# A nanobody against prefoldin subunit 3

The target was prefoldin subunit 3 from Protostomia.

Target sequence: MATGATESTVSPNLTGVPRVDFLEDVDEFMKKSENDTAESVLKRQEELHNKFKFMEYNLNLKKSRLKNQIPDIKSSLDIVKHLMVKRNNTEPLCTRFLLSDNVYAKATVPPTEKVCLWLGANVMLEYEINEADDVLMKNLEAAKKSLGQVEEDLLYIRDQMTTLEVNMARVYNWDVKRRQAEKDGKL

Starting nanobody, numbered sequentially along its chain: QVQLQESGGGLVQAGGSLKLSCTASGLAFDFYGMGWFRQIARKKREFVASISPDGGTTNYLDSVKGRFIISRDDAKNTLYLQMNSLKPEDTAVYYCAADFLNPGPDNEVGIDYWGQGTQVTVSS

The two are predicted to dock like this:
Amino acid sequence: MATGATESTVSPNLTGVPRVDFLEDVDEFMKKSENDTAESVLKRQEELHNKFKFMEYNLNLKKSRLKNQIPDIKSSLDIVKHLMVKRNNTEPLCTRFLLSDNVYAKATVPPTEKVCLWLGANVMLEYEINEADDVLMKNLEAAKKSLGQVEEDLLYIRDQMTTLEVNMARVYNWDVKRRQAEKDGKL
Amino acid sequence: QVQLQESGGGLVQAGGSLKLSCTASGLAFDFYGMGWFRQIARKKREFVASISPDGGTTNYLDSVKGRFIISRDDAKNTLYLQMNSLKPEDTAVYYCAADFLNPGPDNEVGIDYWGQGTQVTVSS
């Protein structure tokens, strides 16, 4: 299978988070001036890990929302396509119209050239039926593209969290060995 | 509860300037991409501009590129849109948007949060 998403393929909101590389040489890493104690390094690593977990949680919520939206857009598109076919027929569409929680009325829908679409931000607009088809197709493709981006971002975040967890363990173990060596040398 | 509140709209002469603001509350603002969309009367809403959470990446609708400048102030939880060299075609209701994926023309349908909109009218 393919590796996780690279930094160059992820959304802009992920490029501002520090990239985590595997710590090959912890001794050399801990010699850097910004890494003066294991405690300070582990604190920074924990803060970054919490940031990744927050991002993963929100990306999973967005993934779920997009997965629910796509079938809804497809269903709307199917109805609009059905109405396009039916506009040349003499028979009206018979349906049930929801009036209240558990109360429906029978309705007939004559052949029509227009529909109203409920767009985001509580905006309802009237469209020619062909325009409605185009809008819904574009919305479907946009939702699919967004879902694809979420899935790539999740791969990146999960890879980064795994690397960070390994690095945290390596810094922790380095500090345990350092403290033990100090104790043994004092005896 | 997340709230996005736009301000700074109004009437301006062609060639003039306006600065829109959007103040966010109830949102971890620095984690979200922010953007502006606009709805011209009786048309679908269109993407105008976006800015990444760290402010390092901006995108613009081609027709506003070079005239509009998006920016953010994370300390004030506020998004801005500086609109220069305004044209009558820029007349619209401008909406603030917040999205974890960063707003863009390809993800309007999945935007996490929307503002109420502010009217910008550019007279000829």
């Amino acid at each position: 299978m393919a590796t996780g998403a690279t930094e160059s393929t992820v959304s802009p909101n992920l490029t501002g988070v520090p990239r985590v590389d595997f710590l090959e040489d912890v001794d050399e890493f801990m010699k850097k001036s910004e890494n003066d104690t294991a405690e300070s390094v582990l604190k920074r690593q924990e803060e970054l890990h919490n940031k990744f977990k927050f991002m993963e949680y929100n990306l999973n919520l967005k993934k779920s929302r997009l997965k629910n939206q796509i079938p809804d857009i497809k269903s709307s598109l199917d109805i609009v396509k059905h109405l396009m076919v039916k506009r040349n027929n003499t028979e009206p569409l018979c349906t049930r119209f929801l009036l209240s929680d558990n109360v429906y009325a029978k309705a007939t829908v004559p052949p029509t050239e227009k529909v109203c679409l409920w767009l985001g931000a509580n905006v309802m607009l009237e469209y020619e039926i062909n325009e409605a088809d185009d809008v819904l197709m574009k919305n479907l493709e946009a939702a699919k593209k967004s879902l694809g981006q979420v899935e790539e971002d999740l791969l990146y975040i999960r890879d980064q969290m795994t690397t960070l967890e390994v690095n945290m363990a390596r810094v922790y173990n380095w500090d345990v060995k350092r403290r033990q060596a100090e104790k043994d040398g004092k005896l | 509860q997340v709230q996005l509140q736009e301000s700074g709209g109004g009437l301006v002469q062609a060639g003039g300037s306006l600065k829109l603001s959007c103040t966010a509350s109830g949102l971890a603002f620095d984690f979200y991409g922010m953007g502006w969309f606009r709805q011209i009367a009786r048309k679908k809403r269109e993407f105008v501009a976006s800015i990444s959470p760290d402010g390092g990446t901006t995108n613009y609708l081609d027709s506003v590129k070079g005239r509009f400048i998006i920016s953010r102030d994370d300390a004030k939880n506020t998004l801005y849109l500086q609109m220069n060299s305004l044209k009558p075609e820029d007349t619209a209701v401008y909406y603030c948007a917040a999205d974890f994926l960063n707003p863009g023309p390809d993800n309007e349908v999945g935007i996490d949060y929307w503002g109420q909109g502010t009217q910008v009218t550019v007279s000829s």

Structures and binding changes alike came from a model's predictions, not from the lab.

## The CDR loops and the target's helical face

We begin with p.Phe31Arg and p.Gly110Asp, which made a far weaker predicted hit than the starting design. In the binder's CDR1, Phe31 had rested against target Lys51, Phe54 and Met55, while in CDR3 the backbone of Gly110 had hydrogen-bonded to target Lys62 and Arg65. The model could not place this candidate reliably. Arginine may have suited that largely greasy patch poorly, or the loop may have needed glycine's flexibility.

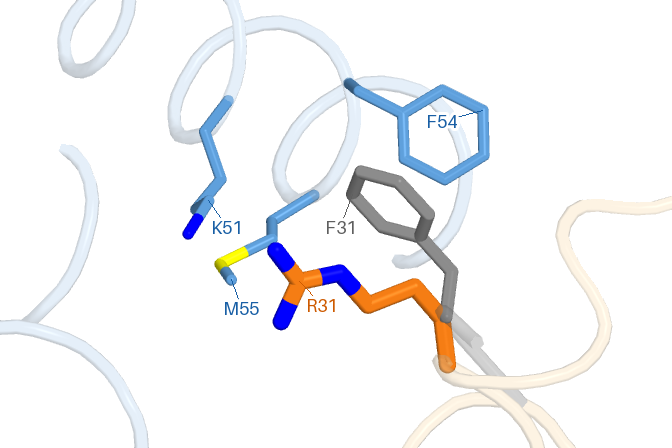
Here is p.Phe31Arg by target Lys51, Phe54 and Met55, with old side chains gray, new ones orange and target residues blue. Here and below, any dashes link polar atoms that lie close in one sampled model; the text counts only contacts that most of the models share.

The p.Thr57Ser, p.Asn102Ala candidate was predicted to bind much less tightly than the starting design. Binder Thr57, in CDR2, had no lasting contact, and Asn102, in CDR3, only grazed target Pro12. Those contacts do not explain why no dependable pose emerged.

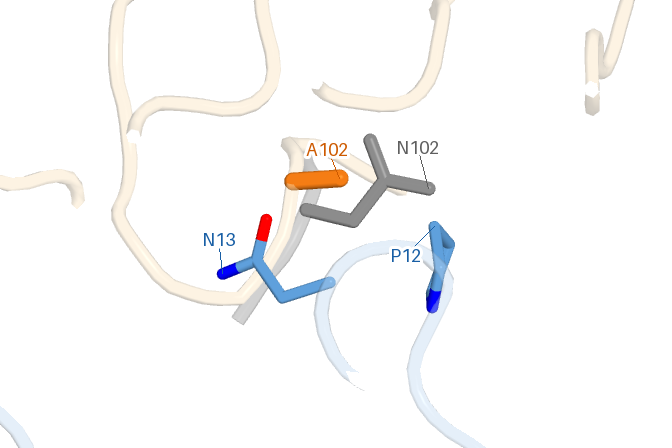
This is p.Asn102Ala near target Pro12 and Asn13.

By the model's reckoning, p.Leu101Met with p.Asp112Pro gave a far weaker binder. In CDR3, Leu101 had leaned on target Lys62, Ser146, Gln149 and Val150, and Asp112 had formed salt bridges with target Lys62 and Arg65. The candidate's position was uncertain. Methionine stayed hydrophobic, but proline removed the charge and constrained the backbone, making it the likelier suspect.

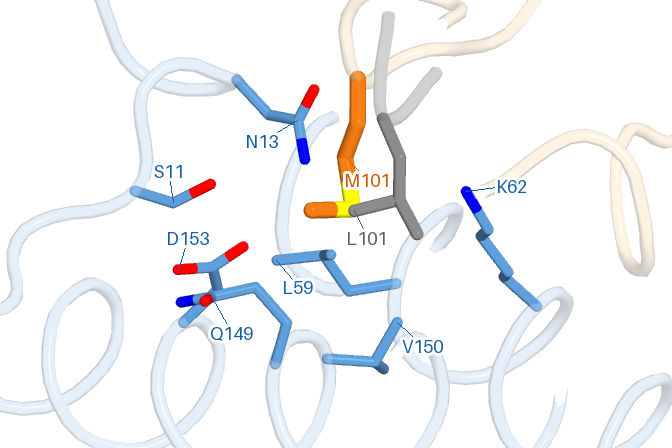
We see p.Leu101Met among target residues including Leu59, Lys62, Gln149 and Val150.

For p.Phe100Arg with p.Asp112Asn, the computed strength of binding shrank sharply. Binder Phe100, in CDR3, had nestled against target Met55, Asn58 and Leu59, its backbone bonded to target Asn13. No convincing complex formed. Adding a positive charge and removing a negative one probably sat badly with target Lys62 and Arg65.

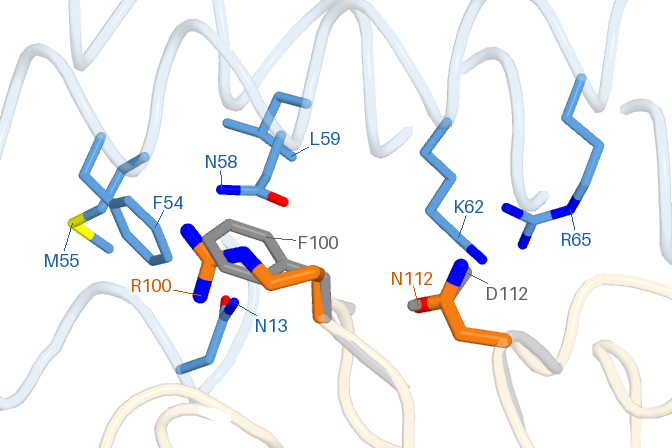
Here p.Phe100Arg and p.Asp112Asn are overlaid on the earlier pose, by target Met55, Leu59, Lys62 and Arg65.

## Around target Lys62 and Arg65

All told, the p.Pro53Ala, p.Asp99Glu candidate was predicted to bind more strongly, and it became the best design so far. In CDR2, Pro53 had brushed target Pro12 and Asn13, whereas alanine made no consistent contact. In CDR3, the longer Glu99 kept aspartate's salt bridge to target Lys62.

Nearby, binder Phe100 gained target Phe54, and Leu101 traded target Lys62 and Ser146 for Asn13 and Leu14, while binder Asp54 left target Gly16. CDR3 may have settled more comfortably, though neither mutation could be credited alone.

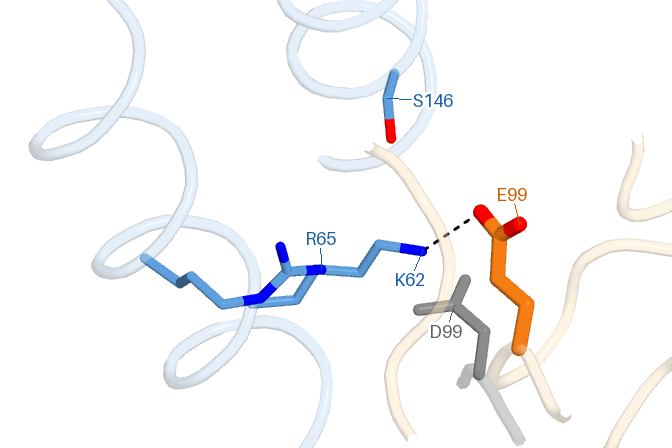
This is p.Asp99Glu with target Lys62, Arg65 and Ser146.

With both mutations carried forward, the binder was altered by p.Ala28Tyr and p.Val109Asp. Its predicted grip loosened greatly. In CDR1, Tyr28 kept alanine's contact with target Phe54 and added Lys51. In CDR3, Val109 had fitted against target Asn139 and Ala143, its backbone bonded to Arg65, but aspartate held none of these. The pose moved, and binder Gly110 lost its bond to target Lys62. A charge may have been unwelcome beside alanine, or the bulky tyrosine may have displaced the binder.

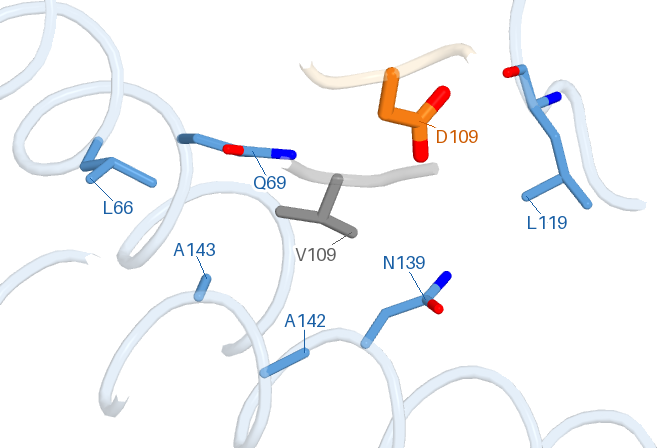
We see p.Val109Asp near target Leu66, Asn139, Ala142 and Ala143.

Next, p.Asp54Asn, p.Leu101Phe and p.Asn107Phe made a far weaker predicted hit than the best design so far. Binder Asn54 skimmed target Pro12 and Asn13, where aspartate had been free, and CDR3's Phe107 touched target Ala142 as asparagine had. Binder Phe101 kept target Leu59 but exchanged Asn13 and Leu14 for Thr15, Met55 and Asp153.

Although binder Phe100 gained a backbone bond to target Lys62, Val109 and Gly110 lost theirs to target Arg65 and Lys62. The larger rings may have pushed CDR3 out of register.

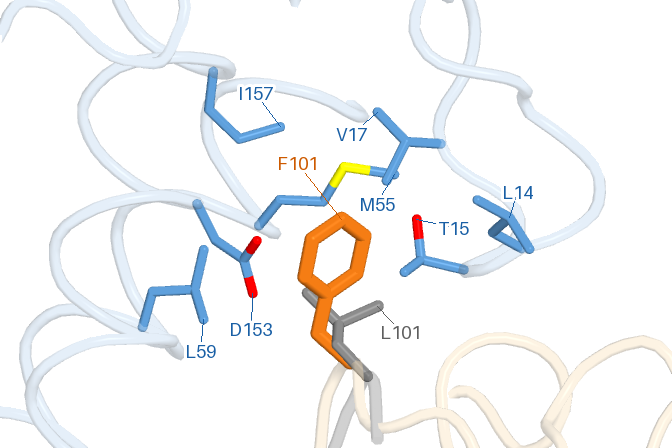
Here is p.Leu101Phe among target Leu14, Thr15, Met55, Leu59 and Asp153.

## CDR3 and the target's N-terminal loop

The p.Met34Leu, p.Glu99Ser, p.Pro103Ala candidate was predicted to bind more tightly, and became the best design so far. Binder position 34, in CDR1, stayed clear of the target. Ser99 replaced the salt bridge to target Lys62 with a hydrogen bond, so a charge there was evidently dispensable. Where binder Pro103 had rested on target Asn13, Ala103 lay against Pro12 and made a backbone hydrogen bond to Asn13.

Binder Phe100 gained a backbone bond to target Lys62, Asp112 pressed against that lysine too, and Leu101 swapped its packing on target Asn13 and Leu14 for Met55. Removing proline frees a backbone NH and serine takes little room, so both may have helped the loop fit.

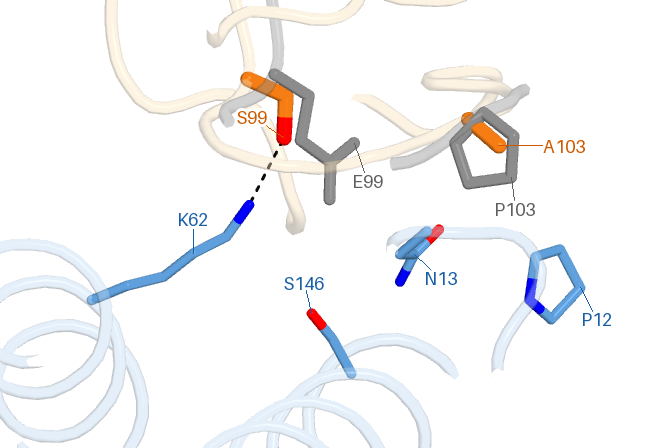
These are p.Pro103Ala and p.Glu99Ser with target Pro12, Asn13, Lys62 and Ser146.

Those mutations stayed, and p.Phe31Tyr, p.Ala103Thr and p.Asp112Trp were added. By the model's reckoning, this was a far weaker binder, with no trustworthy pose. Tyrosine added only a hydroxyl by target Phe54, and threonine added branching by target Pro12. Tryptophan, unable to replace Asp112's salt bridges, seemed the most disruptive.

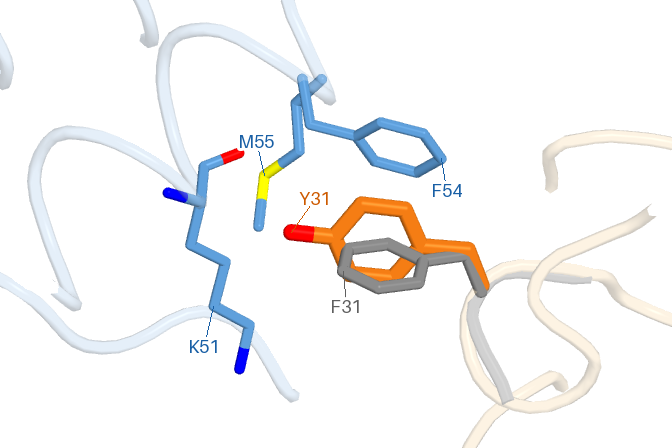
Here p.Phe31Tyr is overlaid on the earlier pose, beside target Lys51, Phe54 and Met55.

## The hydrophobic patch at target Phe54, Met55 and Leu59

For p.Phe31Asp with p.Leu101Gln, predicted binding strength fell steeply. Binder Asp31 made a salt bridge with target Lys51 but gave up the ring's packing on Phe54 and Met55. Binder Leu101 had covered target Met55 and Leu59 and bonded through its backbone to Asn13, whereas glutamine merely grazed Leu59 and Asp153. Binder Ala28 also left target Phe54, and Ala103 lost its bond to Asn13. Apparently one new ion pair could not repay the lost hydrophobic contact.

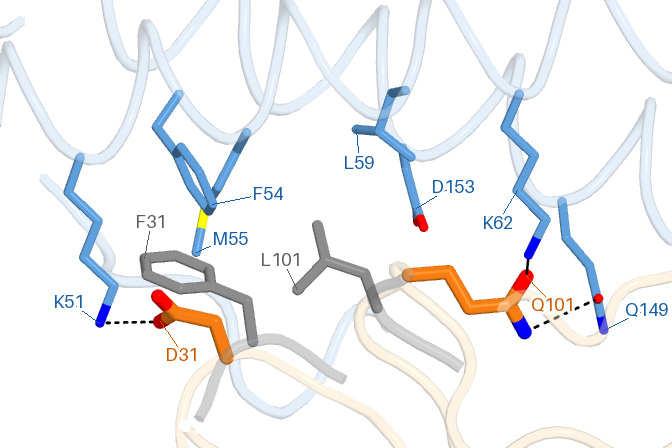
We see p.Leu101Gln and p.Phe31Asp along target Lys51, Phe54, Met55 and Leu59.

All told, the p.Leu101Thr, p.Asn102Leu candidate was expected to bind far more weakly. Binder Thr101 lost leucine's hold on target Met55 and Leu59. Leu102, replacing a lightly engaged asparagine, reached target Leu14, Val17 and Asp153. The binder shifted and found new polar contacts with target Asn139, Lys145 and Ser146, but its Ala28 and Ala103 lost their partners. The new arrangement was seemingly a poor substitute.

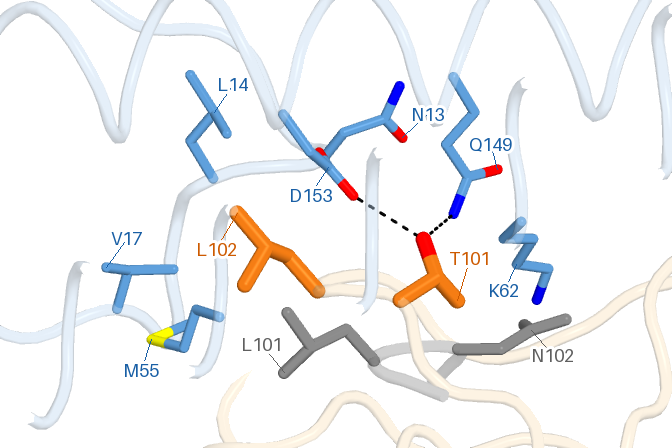
These are p.Leu101Thr and p.Asn102Leu near target Leu14, Val17, Met55 and Asp153.

The binder was then altered by p.Phe31Ile, p.Asp54Tyr and p.Asp112Leu. Its modelled grip slackened greatly, and its placement became unclear. Isoleucine lacked the flat ring that had met target Phe54, tyrosine added bulk where aspartate had skimmed target Thr15, and leucine offered target Lys62 and Arg65 no charge. Any of these could have mattered.

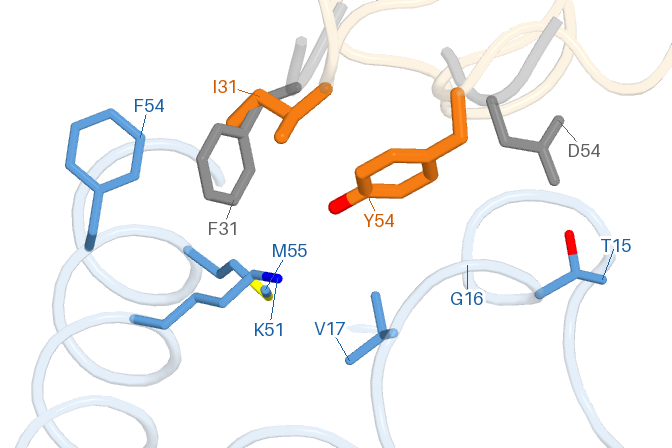
Here p.Phe31Ile and p.Asp54Tyr are overlaid on the earlier pose, by target Thr15, Phe54 and Met55.

## CDR3 from target Lys62 to Ala143

Together, p.Ala103Val, p.Val109Ile and p.Asp112Asn made a far weaker predicted hit than the best design so far, without a reliable pose. The first two enlarged side chains that had fitted against target Pro12 and against Asn139, Ala142 and Ala143, respectively. Asparagine kept aspartate's shape, again suggesting that the charge mattered.

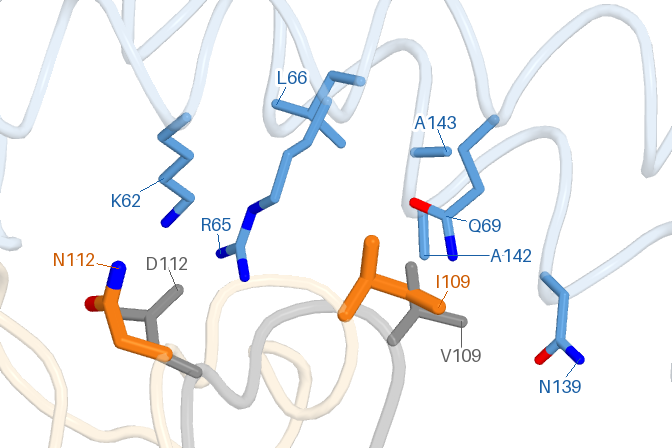
We see p.Val109Ile and p.Asp112Asn with target Lys62, Arg65, Asn139 and Ala143.

The p.Phe100Leu, p.Asp112Arg candidate was predicted to bind much less tightly, and could not be positioned with confidence. Leucine offered less surface than the ring that had spanned target Phe54, Met55, Asn58 and Leu59. Arginine was probably repelled by target Lys62 and Arg65.

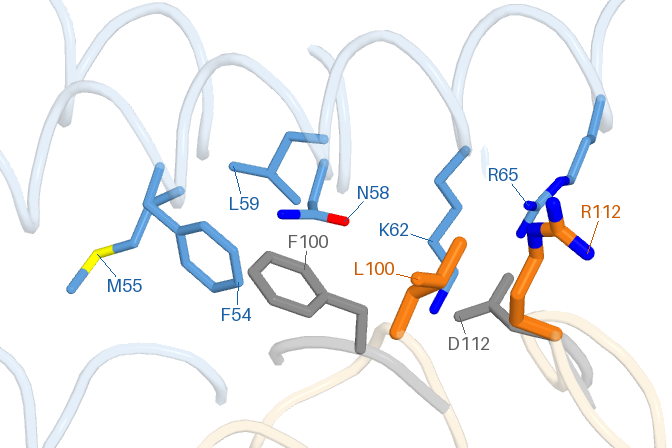
Here p.Phe100Leu and p.Asp112Arg are overlaid on the earlier pose, by target Phe54, Leu59, Lys62 and Arg65.

By the model's reckoning, p.Leu101Phe, p.Asn107Thr and p.Val109Gly gave a far weaker binder, whose pose was unresolved. Phenylalanine may have crowded leucine's place by target Met55 and Leu59. Threonine altered the contact with target Ala142, and glycine removed the side chain that had covered target Asn139 to Ala143.

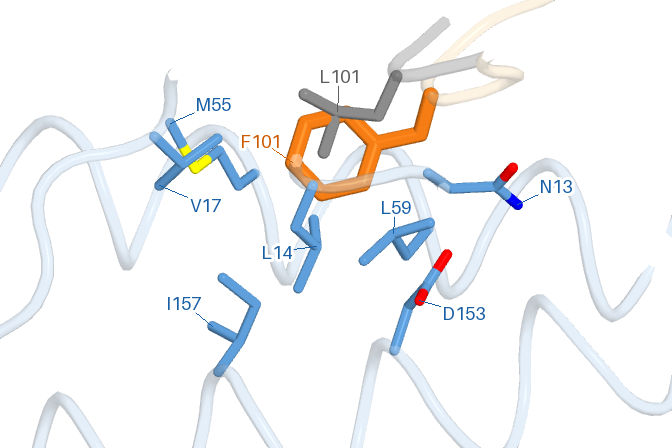
This is p.Leu101Phe beside target Asn13, Leu14, Met55 and Leu59.

For p.Phe100Tyr, p.Ala103Asn and p.Asn107Pro, computed binding strength dropped sharply, and no credible pose remained. Tyrosine brought a hydroxyl toward target Met55 and Leu59, asparagine added polar bulk by target Pro12, and proline constrained the loop by target Ala142. Their effects could not be separated.

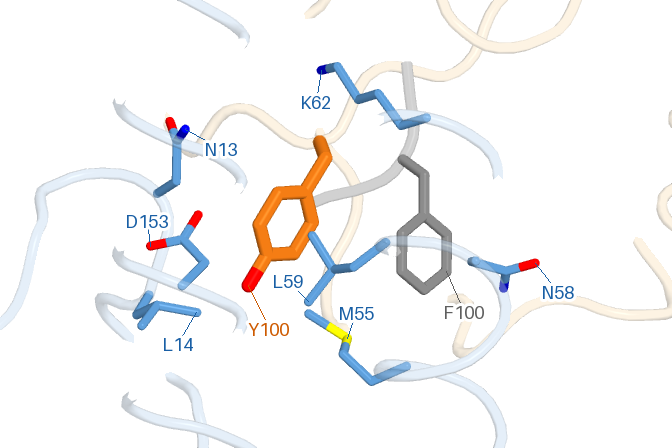
Here is p.Phe100Tyr among target Met55, Asn58, Leu59 and Lys62.

All told, the p.Asn107Tyr, p.Glu108Trp candidate was predicted to bind far more weakly. Binder Tyr107 still met target Ala142, and Trp108, like glutamate, only brushed target Asn139. Farther along the interface, binder Asn102 gained a hydrogen bond to target Asn13, Leu101 lost its own, and Ala103 left target Pro12. The rings added no new partners and may have distorted CDR3.

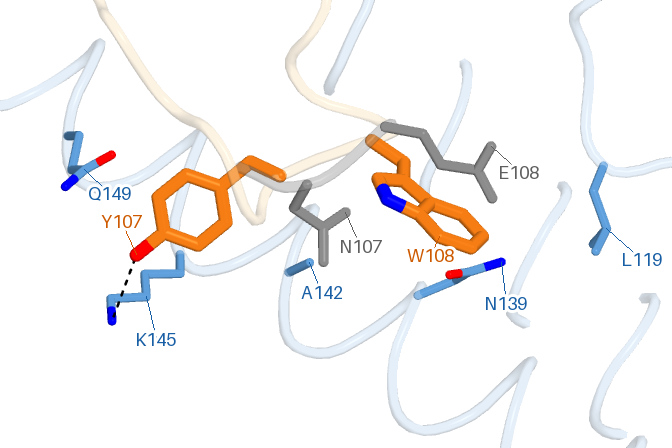
These are p.Asn107Tyr and p.Glu108Trp near target Leu119, Asn139 and Ala142.

## The whole interface

The best design overall carried p.Met34Leu, p.Pro53Ala, p.Asp99Ser and p.Pro103Ala. It was predicted to bind far better than the starting nanobody, with moderate confidence in its interface.

Its sequence: QVQLQESGGGLVQAGGSLKLSCTASGLAFDFYGLGWFRQIARKKREFVASISADGGTTNYLDSVKGRFIISRDDAKNTLYLQMNSLKPEDTAVYYCAASFLNAGPDNEVGIDYWGQGTQVTVSS

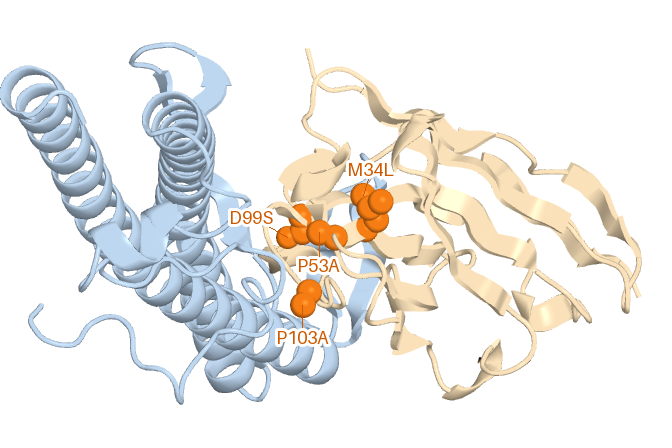
The final complex shows the target in pale blue, the binder in pale orange and the changed side chains as orange spheres.

So what did this target want? Mutations always came in groups, so each preference is an inference. The predictions favored hydrophobic cover for target Phe54, Met55 and Leu59, supplied by binder Phe31, Phe100 and Leu101. They favored aspartate at binder 112 facing target Lys62 and Arg65, with Ser99 and the backbones of Phe100 and Gly110 also bonding to that lysine.

At the edges, they favored small side chains: binder Ala28 by target Phe54, Ala103 by target Pro12 and Asn13, and Val109 by target Asn139, Ala142 and Ala143. The framework contributed too, with binder Lys44 on target Tyr127 and Val135, and Tyr95 on target Ala121.

The predictions argued against removing the negative charge at binder 112, putting polar or charged groups on the hydrophobic patch, and adding large aromatic rings to CDR3.